# A minibinder for 2,3,4,5-tetrahydropyridine-2,6-dicarboxylate N-acetyltransferase

Our target was 2,3,4,5-tetrahydropyridine-2,6-dicarboxylate N-acetyltransferase.

Target sequence: MSHQALVMGIGGKDPRIDPEAFTAPTSVVIGDVTLHAGASTWYGAVLRADCGPIEIGADSNIQDNCSLHVDPGFPVTIGERVSVGHNAVVHGCTVEDDCLIGMGATVLNGAVIGAGSLVAAQALVPQGMRVPPGSLVAGVPAKVKRPLTEEERAGISLNGAMYVELAKAHRAAHAQEG

Starting binder: GKSSKYSKEELRELAEEAAKFLKDIESKGKKGDVTEAFLKFIKSLGFEDVIEFHKVMQSYFRYLFGKV

Backbone model:
């Protein structure tokens, strides 16, 4: 197992990774990817920006085994303080600030997840769906169910902040001569 | 250890307390090292480090985000 993420340019586009971002070993970051400060990619995650850009905002986390990919005209833009849960597929879409994408969920081309929203585990957000800010979105196909509660919004914020600190702990552990 | 034997209500209260703390630090803007302040805070609650706190909070997050 490599001690480093696979970070590689393609088609004349190289990843831009902020020094304060964390790319776990076994994560794959290809092409026109921007990782802002405090952003993290976790074990087995694949971000492949070979047909357009992927941007990951500050303090956002792309958890284990996530797949992020683009199509021409359908970039991926992830805002700040977003958590993208284990095994999620985020394809050609926009996820605004302070969202949580539940584990195993799929978000398809052209969808827009409004700020402060929760996409439930294993939900399938269809192409072009526009989710209002502060929404709970669930199901296959996903539907807007209700506004999030204050407790849910606070939980999303806390979860994201904890991942920022977890990333620092993991980075430190990998940096040690062992 | 601290990671065992918390009721759901105790976990909710911990989460609320932590969230209020983080919101307060954020509202004070760009003045503090959020990492240092947060680590002191969780230590004041009796947690050794962020790994231990995260273990305890995971069951609450699974409850909170899994009940939807």
């Amino acid at each position: 197992m490599s001690h480093q993420a696979l970070v590689m340019g393609i088609g004349g586009k190289d990843p831009r990774i902020d020094p304060e971002a964390f790319t776990a070993p076994t994560s794959v970051v290809i092409g026109d990817v921007t990782l802002h400060a405090g952003a993290s990619t976790w074990y087995g995650a694949v971000l492949r920006a070979d047909c357009g850009p992927i941007e990951i905002g500050a303090d956002s986390n792309i958890q284990d085994n996530c797949s992020l990919h683009v199509d021409p005209g359908f970039p991926v833009t992830i805002g700040e303080r977003v958590s993208v849960g284990h095994n999620a597929v985020v394809h050609g879409c926009t996820v605004e600030d302070d969202c949580l994408i539940g584990m195993g969920a799929t978000v398809l081309n052209g969808a827009v997840i409004g700020a402060g929203s929760l996409v439930a585990a294993q939900a399938l957000v269809p192409q072009g769906m526009r989710v209002p800010p502060g929404s709970l979105v669930a199901g296959v196909p996903a539907k807007v169910k209700r506004p999030l509660t204050e407790e849910e919004r606070a939980g999303i914020s806390l979860n994201g902040a904890m991942y920022v600190e977890l990333a620092k702990a993991h980075r430190a552990a990998h940096a040690q001569e062992g | 250890g601290k990671s065992s034997k918390y009721s759901k209500e105790e976990l909710r209260e911990l989460a609320e307390e932590a969230a209020k703390f983080l919101k307060d630090i954020e509202s004070k803007g760009k003045k503090g090292d959020v990492t240092e302040a947060f680590l002191k805070f969780i230590k004041s609650l009796g947690f050794e480090d962020v790994i231990e706190f995260h273990k305890v909070m995971q069951s609450y997050f699974r409850y909170l985000f899994g009940k939807v």

Every structure and binding outcome here was computed rather than measured.

## Binder helices 2 and 3

We began with V50I+L64M, using the starting binder as the reference. In its helix 3, V50 lay against target E165, and L64 against target E151 and E152. Predicted affinity was retained, and the reference stood. I50 also reached target L166, while M64 kept the same partners, as one might expect of conservative swaps.

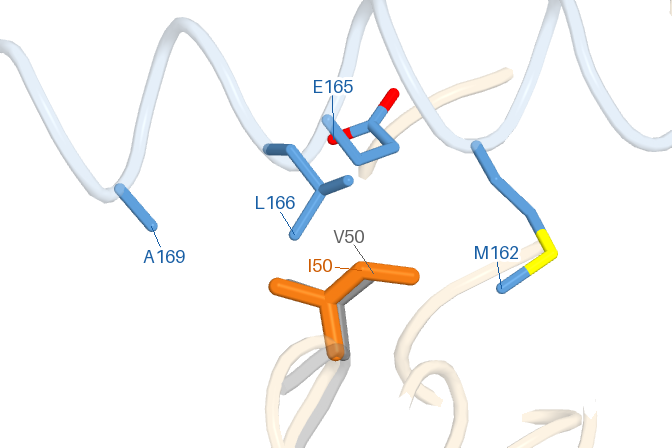
V50I near target M162, E165, L166 and A169, with the old side chain gray, the new one orange and target residues blue. Dashes in these pictures mark polar contacts in a single prediction; the text goes by what most predictions agree on, which may be fewer bonds.

Next came T35S+V50I. T35, in helix 2, hydrogen-bonded to target E165 and K168 and, like V50, rested on E165. This sequence was predicted to bind more tightly and became the reference. S35 kept both bonds, I50 added target M162 and L166, and binder F38 and L39 gained target M162 and E165, respectively. Perhaps losing threonine's methyl let the helices settle closer, though neither change was tested alone.

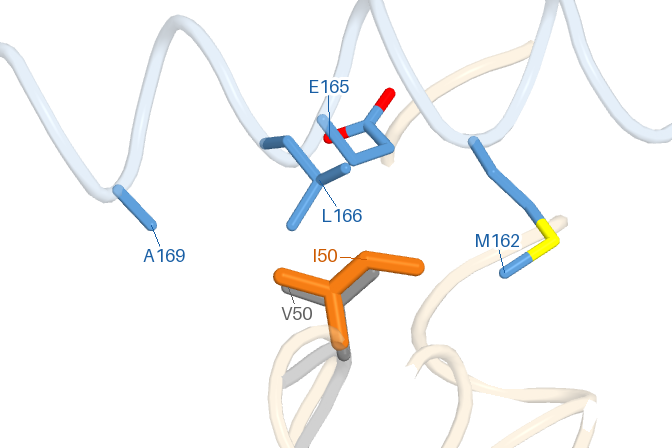
V50I beside target M162, E165, L166 and A169.

## The aromatic side chains and their neighbors

In A15E+F65H, helix 1's A15 had grazed target L158, while helix 3's F65 had covered target L100, L118, G155 and I156. The mutant plausibly bound far worse, by prediction. E15 still only grazed its partner, H65 kept just L100, and binder Y60 and L64 lost their hold on the target. Histidine was probably too polar for this greasy pocket.

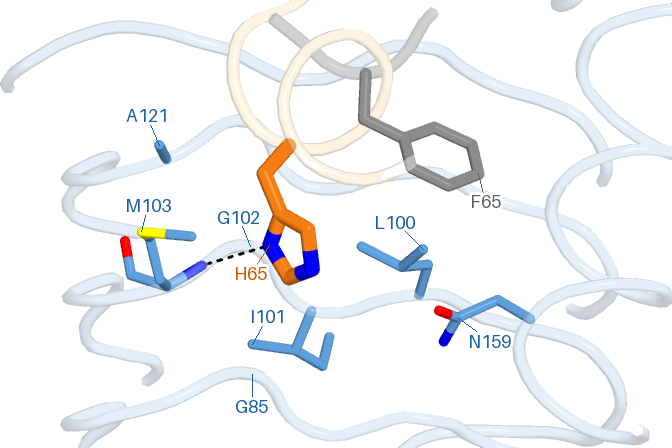
F65H among target L100, I101, G102, M103 and N159.

R12Y+F53S replaced a helix 1 arginine that brushed target E151 and a helix 3 phenylalanine resting on target M162. The modeled grip was much worse. Neither new residue made steady contact, and binder F21 engaged the target as neighboring contacts fell away. Removing the large ring may have shifted the helices.

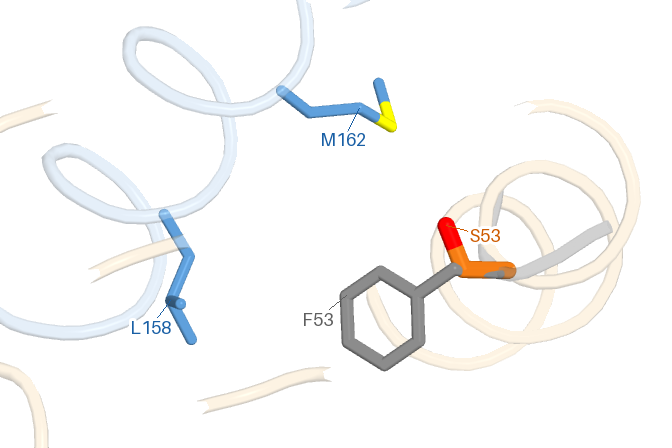
F53S with target L158 and M162.

Then came L22M+S35Y. Helix 1's L22 had touched target L158 and A161, and S35 had bonded to target E165 and K168. Modeling suggested that the binder lost affinity. M22 kept only A161, while Y35 bonded to target D59 and leaned on A161 and V164. Those gains apparently could not replace the original contacts.

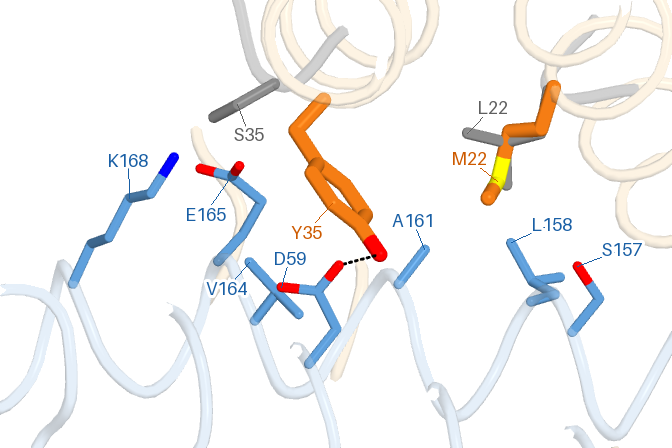
S35Y and L22M near target D59, L158, A161, E165 and K168.

I51L+R62N altered helix 3, where I51 skimmed target L166 and A169 and R62 lay on target M103. Predicted affinity held, so the reference stayed. L51 made the same light contacts and N62 made no steady ones, suggesting that the M103 contact was dispensable.

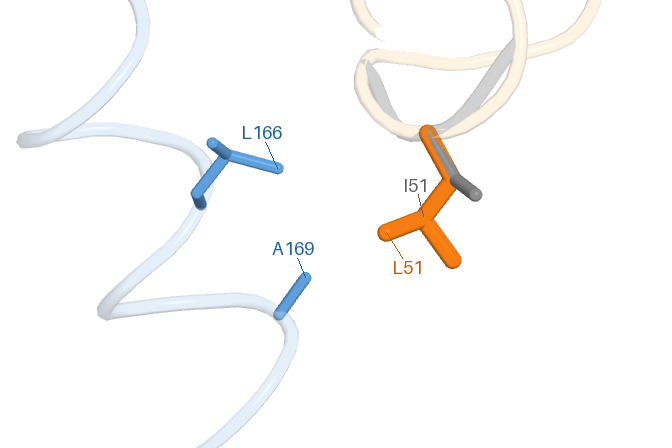
I51L beside target L166 and A169.

F38G+F53L changed two rings: helix 2's F38 spanned target L158, A161, M162 and E165, and F53 shared M162. This sequence was predicted to bind far more loosely. No reliable bound arrangement emerged, so there were no contacts to read. Glycine removes the side chain and destabilizes helices, so both packing and fold may have suffered.

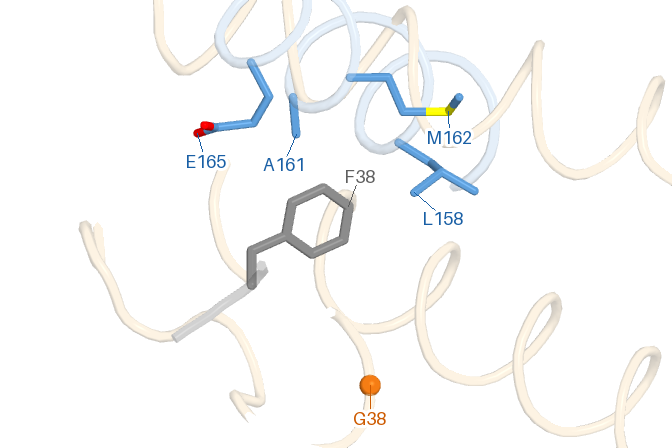
F38G, laid onto the earlier design's pose, with target L158, A161, M162 and E165.

In Y60H+F61Q, both in helix 3, Y60 had hydrogen-bonded to target E151, and F61 had touched target L158, N159 and M162. The computed binding was plausibly the same, and we kept the reference. H60 only brushed E151, but Q61 retained M162 and bonded to the backbone of target G155, perhaps compensating for the lost ring.

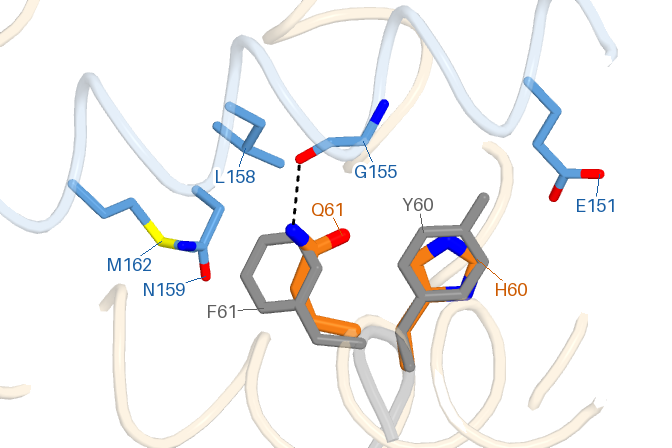
F61Q and Y60H near target E151, G155, L158, N159 and M162.

F61A+F65Y revisited that ring and its neighbor in the target's L100 pocket. The predicted grip was far worse. A61 had no lasting contact, and Y65 kept target L100 and L118 but lost G155 and I156. Alanine probably lacked glutamine's reach, and tyrosine's hydroxyl may have fitted the pocket poorly.

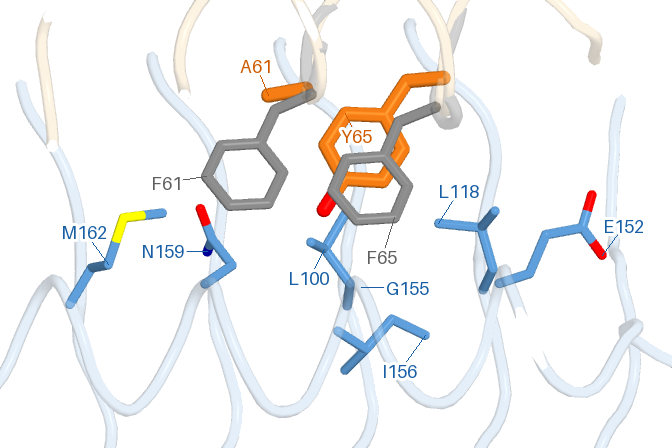
F65Y and F61A among target L100, L118, G155, I156 and M162.

## Helix 1 and the rim

We turned to E16L+E26R+V34F+I51L. E16 and E26 in helix 1 and V34 in helix 2 had no steady target contacts, while I51 skimmed target L166 and A169. Modeling suggested a gain in affinity, making this the new reference. L16 lay against target E151, and R26 hydrogen-bonded to target S157 despite the like charge of target R81 nearby. F34 stayed clear, and L51 remained marginal.

Elsewhere, binder R12 formed a salt bridge with target E151, Y60 nestled against the same residue, and F53 reached target L158. Removing a negative charge near E151 may have helped, but no single change could be credited.

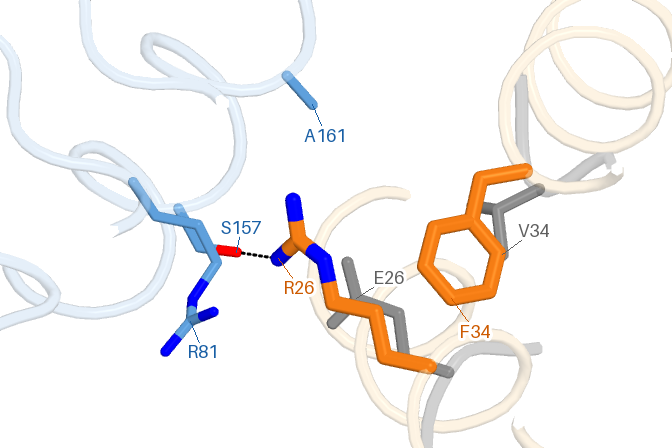
E26R and V34F with target R81, S157 and A161.

In A19I+G66Y, helix 1's A19 had met target A154, while helix 3's G66 had no steady partner. Predicted affinity diminished. I19 added target L158, and Y66 reached target G102, M103 and A121, but binder F53, Y60 and F61 each lost some contact. The added bulk may have nudged helix 3 out of place.

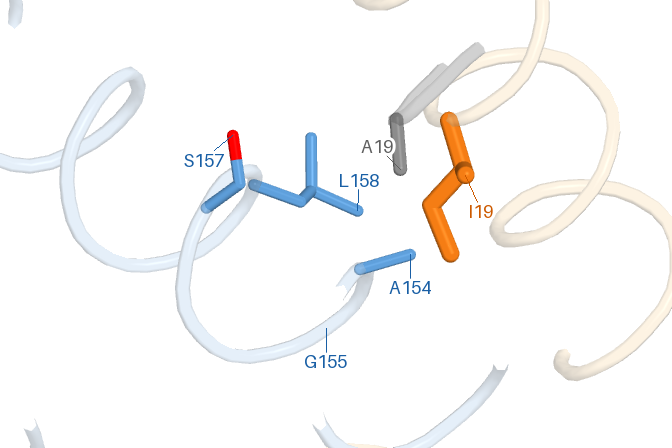
A19I beside target A154, G155, S157 and L158.

## Helix 3 and the chain ends

Next was F53L+M57D+F61H+V68D. The first three residues had converged on target M162, with F53 and F61 also touching L158, while terminal V68 lay on target L118, A120 and L136. This sequence was expected to bind much more loosely. The model could not place it with confidence. Burying two carboxylates against nonpolar surfaces would likely have been costly.

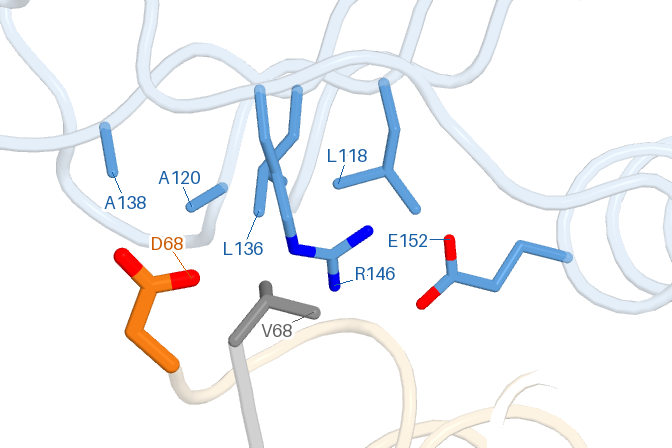
V68D near target L118, A120, L136 and R146.

H54W+G66Y changed a helix 3 histidine lying on target M162 and L166, along with the uninvolved glycine. In the prediction, the binder plausibly bound worse. W54 added target Y163, and Y66 met target M103 and A121, yet binder I50, F53 and R62 each lost a partner. Again, larger side chains seemed to displace existing contacts.

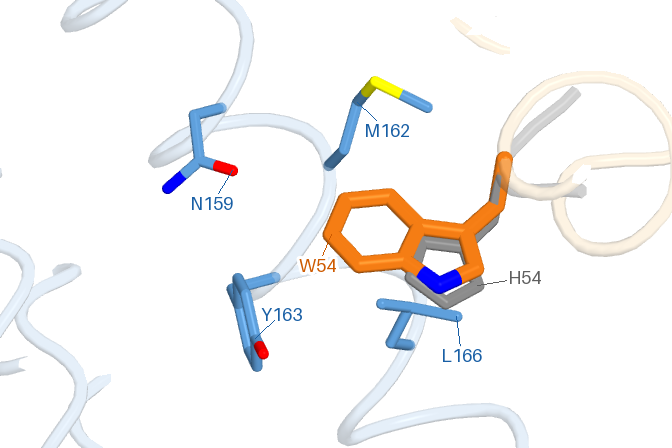
H54W with target N159, M162, Y163 and L166.

K5L+E36K changed an N-terminal loop residue and a helix 2 residue, neither in steady contact with the target. The modeled grip was about the same, and the reference stood. Neither replacement engaged the target, which probably explained the indifference.

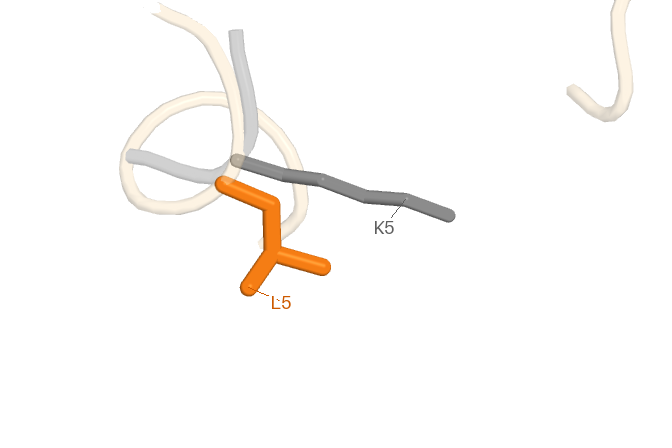
K5L, with no target residue close enough to be drawn.

In R26E+I50L+L51Y+F65L, R26 had bonded to target S157, I50 had touched target M162, E165 and L166, L51 had skimmed target L166 and A169, and F65 had filled the target's L100 pocket. Modeling suggested a large loss of affinity. E26 formed a salt bridge with target R81, and Y51 rested on target L166. However, L50 and binder F38 lost target M162, and L65 merely grazed target L118. The new charge pair apparently could not offset the poorer packing.

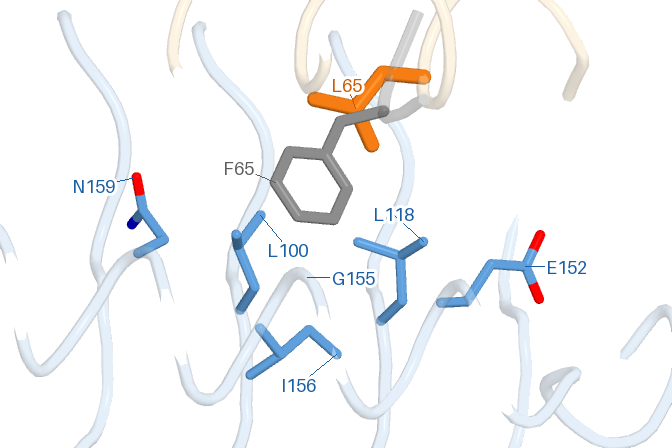
F65L among target L100, L118, G155 and I156.

## What the target asked for

The best design carried E16L+E26R+V34F+T35S+V50I+I51L and was predicted to bind far better than the start.

Final binder: GKSSKYSKEELRELALEAAKFLKDIRSKGKKGDFSEAFLKFIKSLGFEDILEFHKVMQSYFRYLFGKV

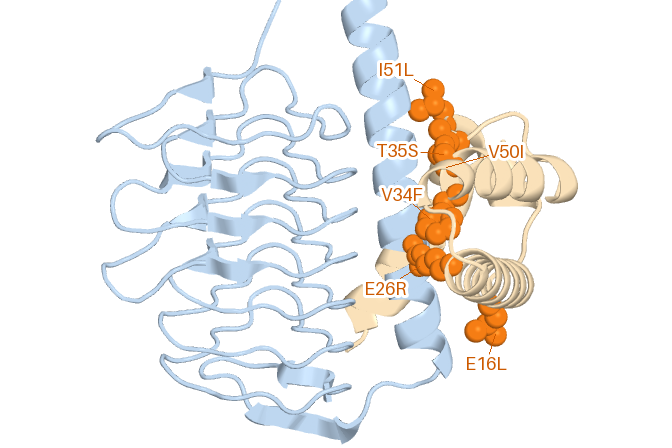
The final complex, with the target pale blue, the binder pale orange and side chains differing from the start as orange spheres.

The predictions favored a hydrophobic core around target L158 and M162, supplied by binder L22, F38, I50, F53, M57 and F61. Position 61 also tolerated a glutamine that could bond to the target backbone. They favored phenylalanine at binder 65, against target L100, L118, G155 and I156, with nonpolar V68 alongside. Every mutant replacing F38, F53 or F65 fared far worse, although each carried other changes too.

At the rim, they favored a small hydroxyl side chain at binder 35 for target E165 and K168, binder R12 and L16 beside target E151, and binder R26 reaching target S157. They disfavored shrinking the core, putting charge on greasy patches, and adding bulk at binder 19, 54 or 66, where new contacts came with the loss of established ones.